Scientist: How does a nanobody grip a mostly helical site where alanines and larger nonpolar side chains lie beside charged and polar ones? The target is a type II toxin-antitoxin system HicB family antitoxin from Chloroflexota.

Target: MMNSAVALDEAVIPVTVDYLEQDRVYKVSCPMLPGCHAWGRTLDAAIQAMPDNVRAMIAARLANGSPVPTSLAHLRADTRLVIRVVPA

Starting nanobody: DVQLVESGGGLVQAGGSLGLSCAASGTIYRRNAMGWYRQAPGKQREMVATSNSSGFTLYADSAKGRFTISRDNAKNTVYLQMNSLKPEDTAVYYCNYIRIIGILELEQYWGQGTQVTVSS

Colleague: Generally by covering the nonpolar surface while leaving polar groups a partner or access to water. Every structure and binding outcome here is computed, not measured. Numbering runs sequentially along each chain, with no antibody scheme.

Scientist: The first round puts tryptophan in place of the binder's Gln108, in CDR3, which rests against target Ala63. Weaker or stronger?

Colleague: Much weaker, by prediction, with no reliable pose. The large indole may not fit there.

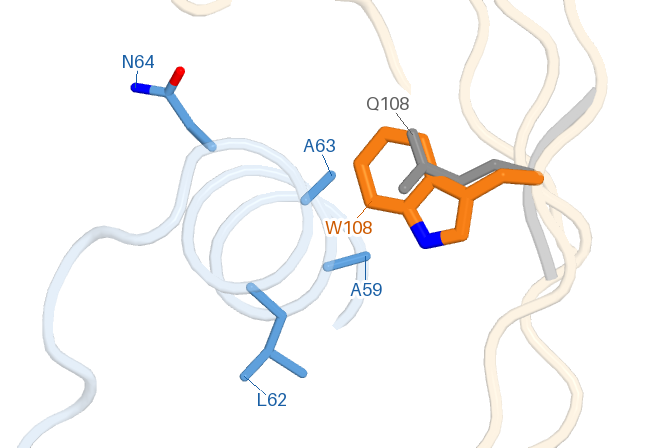
Tryptophan (orange) in place of binder Gln108 (gray), overlaid on the earlier pose near target Ala59, Leu62, Ala63 and Asn64 (blue). These views use one predicted model apiece and draw its polar contacts as dashes; a bond that most other predictions lack is treated as absent in the text.

Scientist: With arginine in place of the binder's Ser54, in CDR2, which grazes target Ala49, Asp52 and Asn53, does it hold differently?

Colleague: Yes, it is predicted to lose hold badly. No dependable pose emerges, so nearby target Asp52 evidently doesn't guarantee a useful salt bridge.

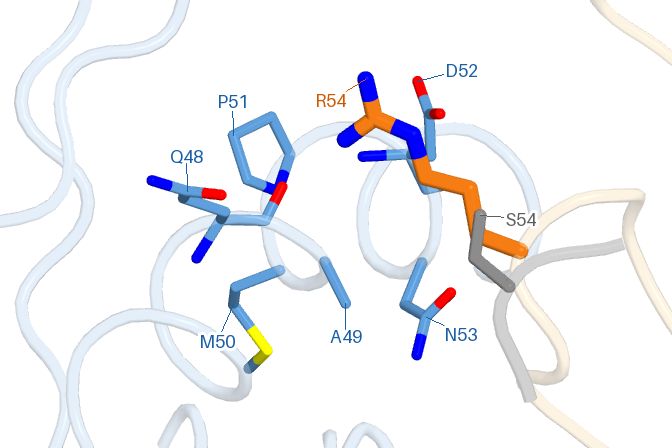
Arginine in place of binder Ser54, overlaid on the earlier pose near target Ala49, Asp52 and Asn53.

Scientist: Binder Ile100, in CDR3, lies against target Arg55, Ala56 and Ala59. Is binding less or more avid with phenylalanine there?

Colleague: Far less avid in the prediction, and the placement is uncertain. A rigid ring may fit this helix face poorly.

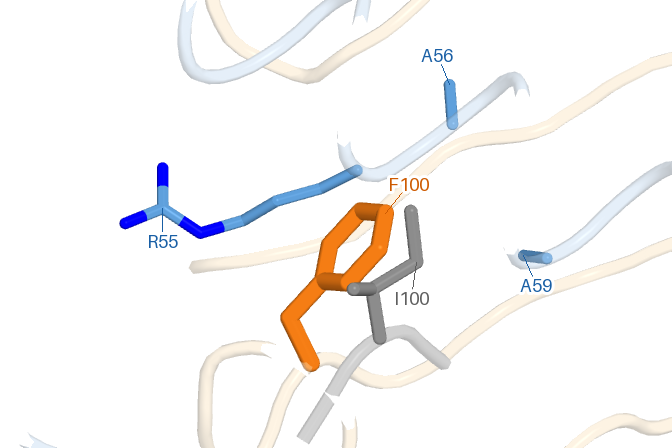
Phenylalanine in place of binder Ile100, with target Arg55, Ala56 and Ala59.

Scientist: What about arginine in place of binder Gln108, against target Ala63: weaker or stronger?

Colleague: Predicted to be much weaker, without a credible pose. Both replacements are larger than glutamine, so space may be limited.

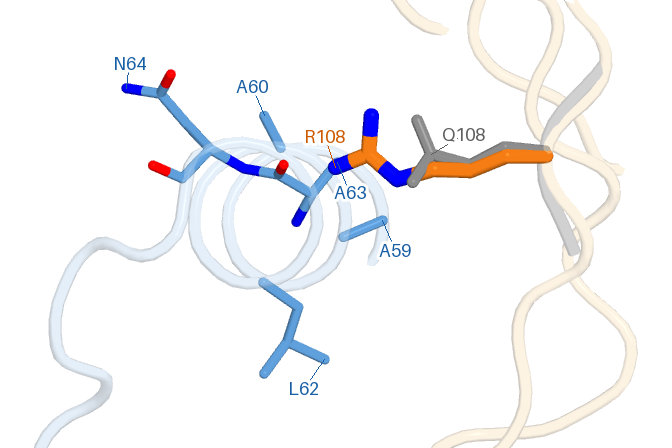
Arginine in place of binder Gln108, overlaid on the earlier pose near target Leu62, Ala63 and Asn64.

Scientist: Does leucine in place of binder Ile98, a CDR3 residue that skims target Ala59 and Ala63, alter the hold?

Colleague: Not really, as modelled. Leucine meets both alanines more fully, and binder Tyr37 gains a hydrogen bond to target Asn64, yet these contacts bring no clear benefit. Isoleucine stays.

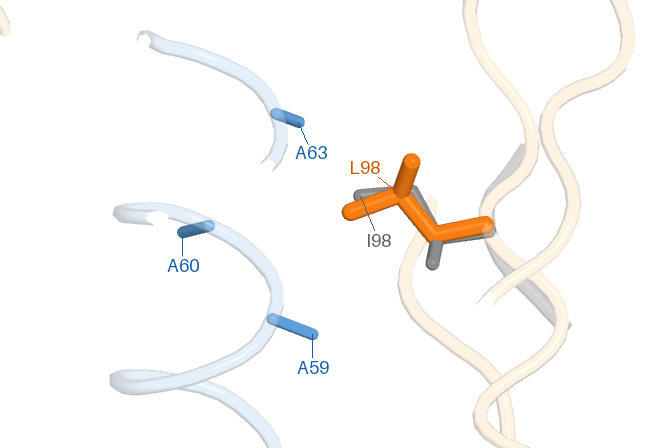
Leucine in place of binder Ile98, with target Ala59, Ala60 and Ala63.

Scientist: Binder Phe56, in CDR2, covers target Asn53, Ala56 and Met57. Less or more avid with alanine in its place?

Colleague: Far less avid, the prediction says, with no settled pose. A methyl group presumably cannot replace the ring's broad nonpolar contact.

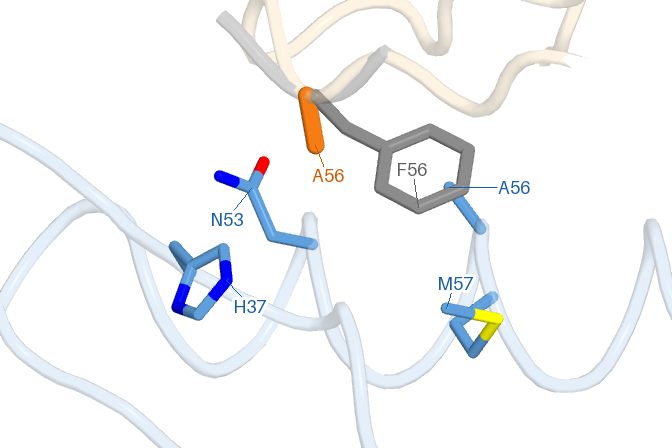
Alanine in place of binder Phe56, overlaid on the earlier pose near target His37, Asn53, Ala56 and Met57.

Scientist: Weaker or stronger with tryptophan in place of binder Leu106, which touches target Ala59 and Leu62 from CDR3?

Colleague: Much weaker is the expectation, and no trustworthy pose appears. The indole probably crowds the helix.

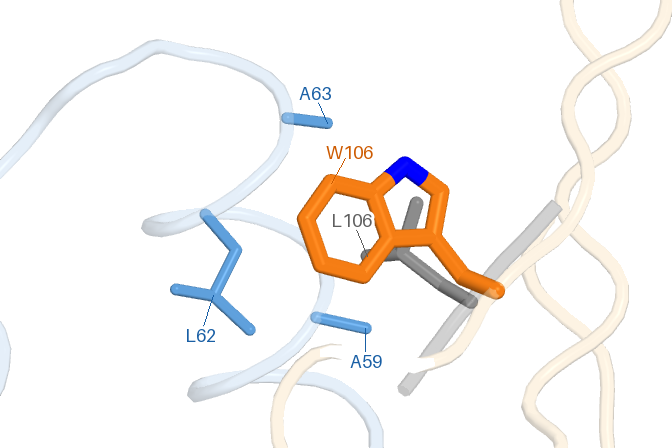
Tryptophan in place of binder Leu106, overlaid on the earlier pose near target Ala59, Leu62 and Ala63.

Scientist: Does alanine in place of binder Ser54, at the edge of target Ala49, Asp52 and Asn53, affect the hold?

Colleague: Yes, the predicted hold drops sharply and the pose becomes uncertain. Serine's faint contacts don't explain so large an effect.

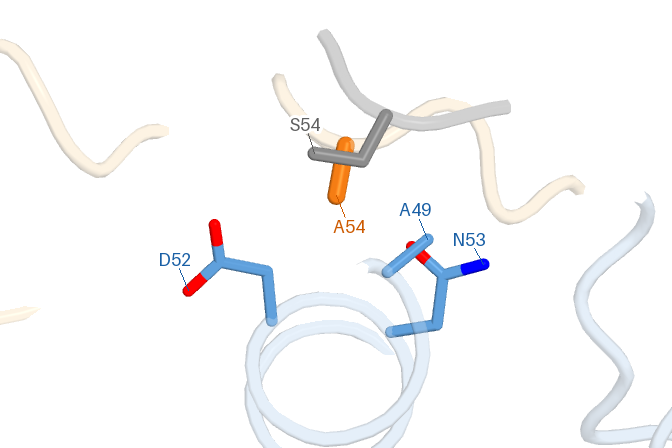
Alanine in place of binder Ser54, overlaid on the earlier pose near target Ala49, Asp52 and Asn53.

Scientist: And valine in place of binder Leu106, against target Ala59 and Leu62: less or more avid?

Colleague: About equally avid, by prediction. Valine keeps both contacts, so a smaller aliphatic group seems sufficient. Binder Ile98 settles against target Ala59 and Ala63, while binder Leu104 loses target Leu62. The working design remains the starting sequence.

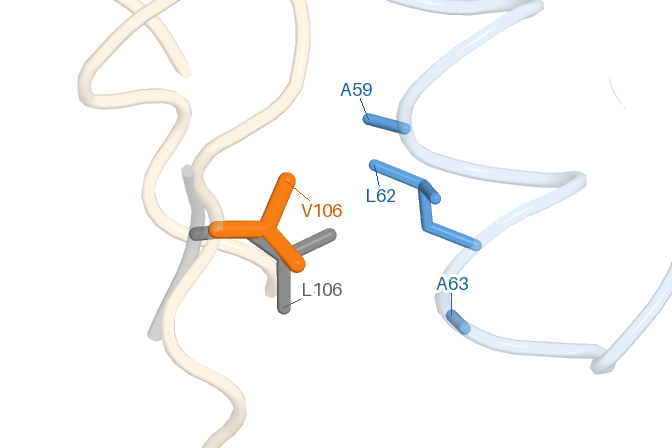
Valine in place of binder Leu106, with target Ala59, Leu62 and Ala63.

Scientist: Binder Gly102, in CDR3, brushes target Arg55 and Ala77. Weaker or stronger with asparagine there?

Colleague: Computed to be much weaker, with no convincing pose. The loop may need glycine's backbone freedom, or lack room for a side chain.

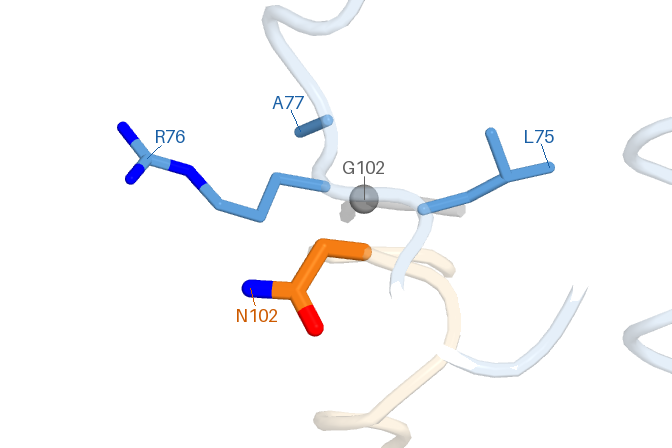
Asparagine in place of binder Gly102, with target Leu75, Arg76 and Ala77.

Scientist: Binder Ala33, in CDR1, has no consistent contact with the target. Does leucine in its place make a difference?

Colleague: Yes, it is predicted to hold better, and this becomes the working design. Leucine reaches target Ala56, Ala59 and Ala60, probably filling a gap above their short side chains. Binder Tyr37 gains a hydrogen bond to target Asn64 and binder Ile103 meets target Arg55, although binder Asn52 loses its hydrogen bond to the backbone of target Asp52.

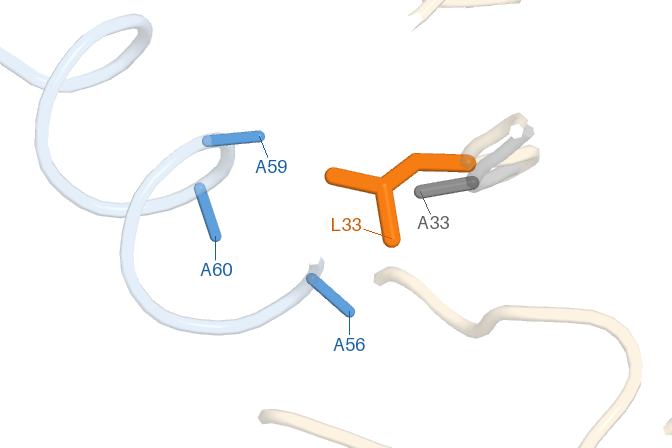
Leucine in place of binder Ala33, with target Ala56, Ala59 and Ala60.

Scientist: On that design, is threonine in place of binder Phe56, over target Asn53, Ala56 and Met57, less or more avid?

Colleague: Less avid, as modelled. The pose shifts, and threonine touches and hydrogen-bonds to target Asp52. Binder Tyr37 meets target Ala60 and Asn64, and binder Arg45 makes a backbone hydrogen bond with that asparagine. But binder Arg31 loses its salt bridge to target Asp52 and its contact with the like-charged target Arg55. As with alanine, losing the ring seems to remove an anchor. Phenylalanine stays.

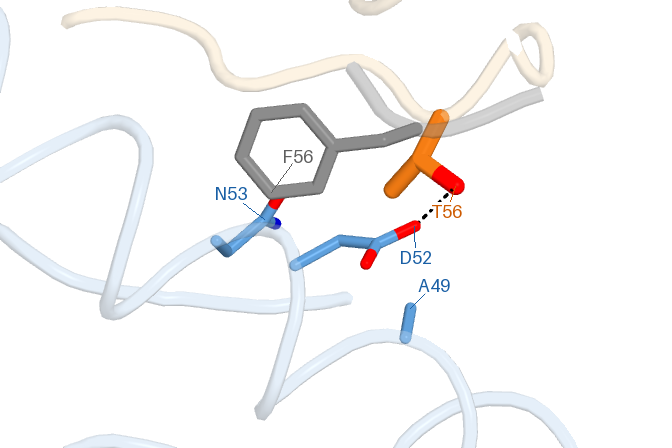
Threonine in place of binder Phe56, with the old binder overlaid on the new pose near target Ala49, Asp52 and Asn53.

Scientist: Weaker or stronger with glycine in place of binder Ser54, which started out grazing target Ala49, Asp52 and Asn53?

Colleague: Neither, by prediction, so serine stays. Glycine makes no lasting contact, suggesting the hydroxyl is dispensable here. Alanine and arginine came before binder Leu33, so the comparison is imperfect, and the contacts don't explain the difference.

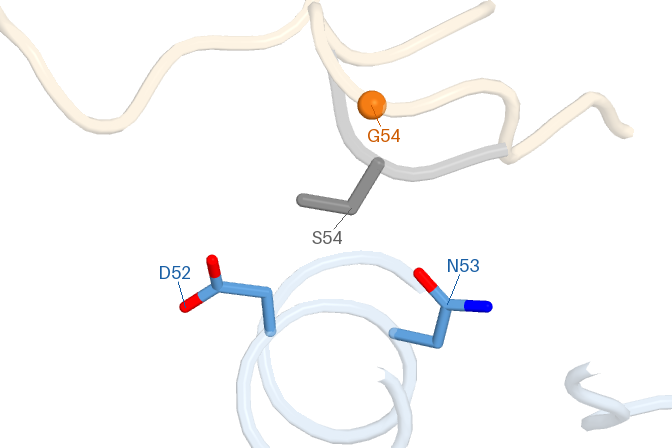
Glycine in place of binder Ser54, with target Asp52 and Asn53.

Scientist: Does tyrosine in place of binder Ile101, in CDR3 and just reaching target Ala77, alter the hold?

Colleague: Not really; the predicted hold is similar, and the change isn't kept. Tyrosine finds no regular partner, and binder Ile103 loses target Arg55. The position probably faces mostly solvent.

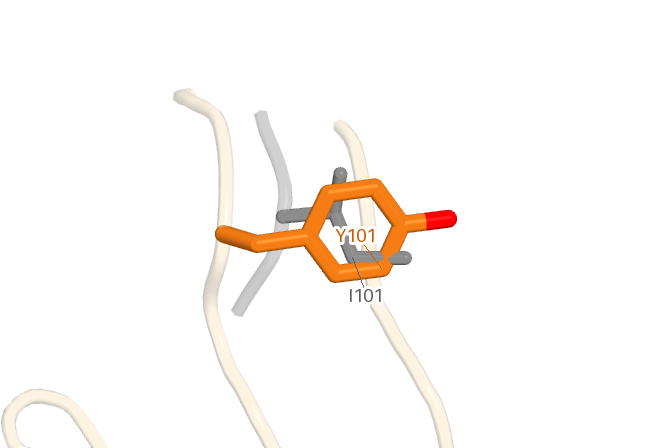
Tyrosine in place of binder Ile101, with no target residue near enough to draw.

Scientist: Less or more avid with glycine in place of binder Leu106, beside target Ala59 and Leu62?

Colleague: Less avid in the model, so leucine stays. Both contacts vanish, as does that of binder Ile103 with target Arg55. Taken with valine and tryptophan, this suggests a need for moderate nonpolar bulk.

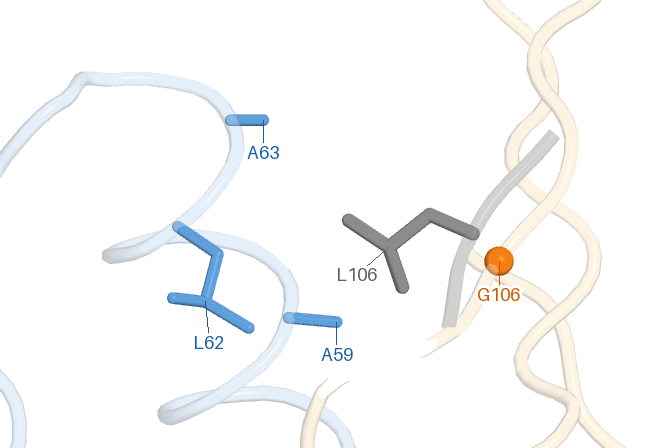
Glycine in place of binder Leu106, with target Ala59, Leu62 and Ala63.

Scientist: Binder Leu58, in CDR2, leans on target Met57. Weaker or stronger with isoleucine in its place?

Colleague: Predicted to be stronger, and it is kept. Isoleucine still touches target Met57, while binder Phe56 additionally reaches target Cys36 and His37. Binder Met47, in the framework, gains a backbone hydrogen bond with target Asn64. Binder Tyr37 loses its bond to that asparagine, and binder Ile103 leaves target Arg55. Branching nearer the backbone may let the neighbours seat better.

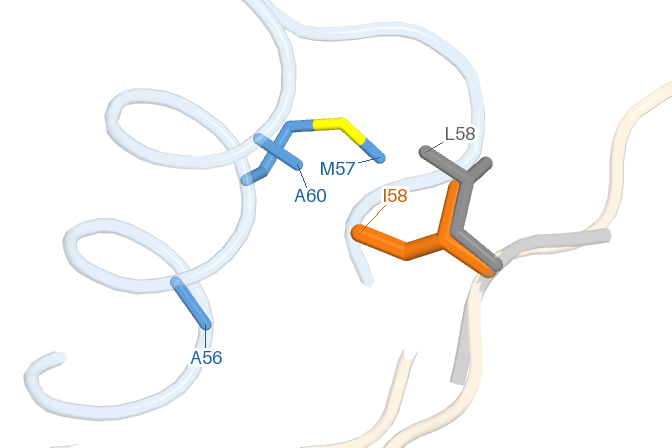
Isoleucine in place of binder Leu58, with target Ala56, Met57 and Ala60.

Scientist: Which design comes out best overall?

Colleague: The one with leucine in place of Ala33 and isoleucine in place of Leu58. Its predicted binding is far better than at the start, and its modelled interface is confident.

Final nanobody: DVQLVESGGGLVQAGGSLGLSCAASGTIYRRNLMGWYRQAPGKQREMVATSNSSGFTIYADSAKGRFTISRDNAKNTVYLQMNSLKPEDTAVYYCNYIRIIGILELEQYWGQGTQVTVSS

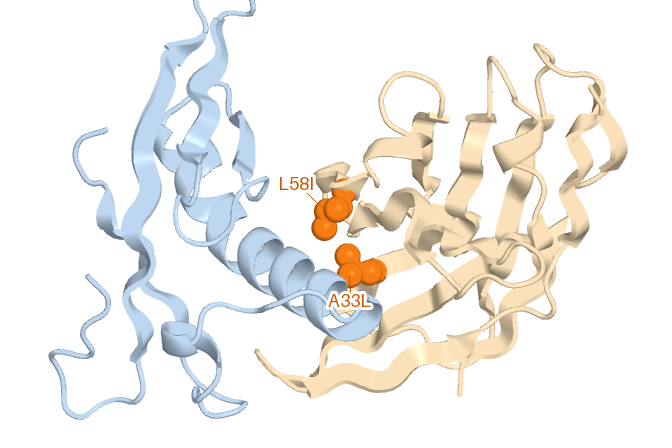
The final complex, with the target pale blue, the binder pale orange and the side chains that differ from the start as orange spheres.

Scientist: What does this target want from a binder?

Colleague: The predictions favor closely fitted aliphatic side chains along its alanine-rich helix. That means binder Leu33 over target Ala56, Ala59 and Ala60, binder Ile100 against target Arg55 and Ala59, and leucine or valine at binder position 106 against target Ala59 and Leu62. Around target Met57 they favor binder Ile58 and the aromatic ring of binder Phe56.

Other contacts persist without being tested directly. Binder Ile103 meets target Ile58, Leu75 and Leu81, and binder Leu104 meets target Leu62, Ala73 and His74. In the final model, polar contacts flank this core: binder Arg31 pairs with target Asp52, binder Asn52 and Ser54 hydrogen-bond to target Asn53, and binder Met47 engages target Asn64.

On the binder, the predictions argue against large rings at 100, 106 and 108, arginine at 54 or 108, alanine at 54, asparagine in place of Gly102, a small residue at 56 and glycine at 106. They favor filling a gap with a modest nonpolar side chain over adding bulk where contact already exists.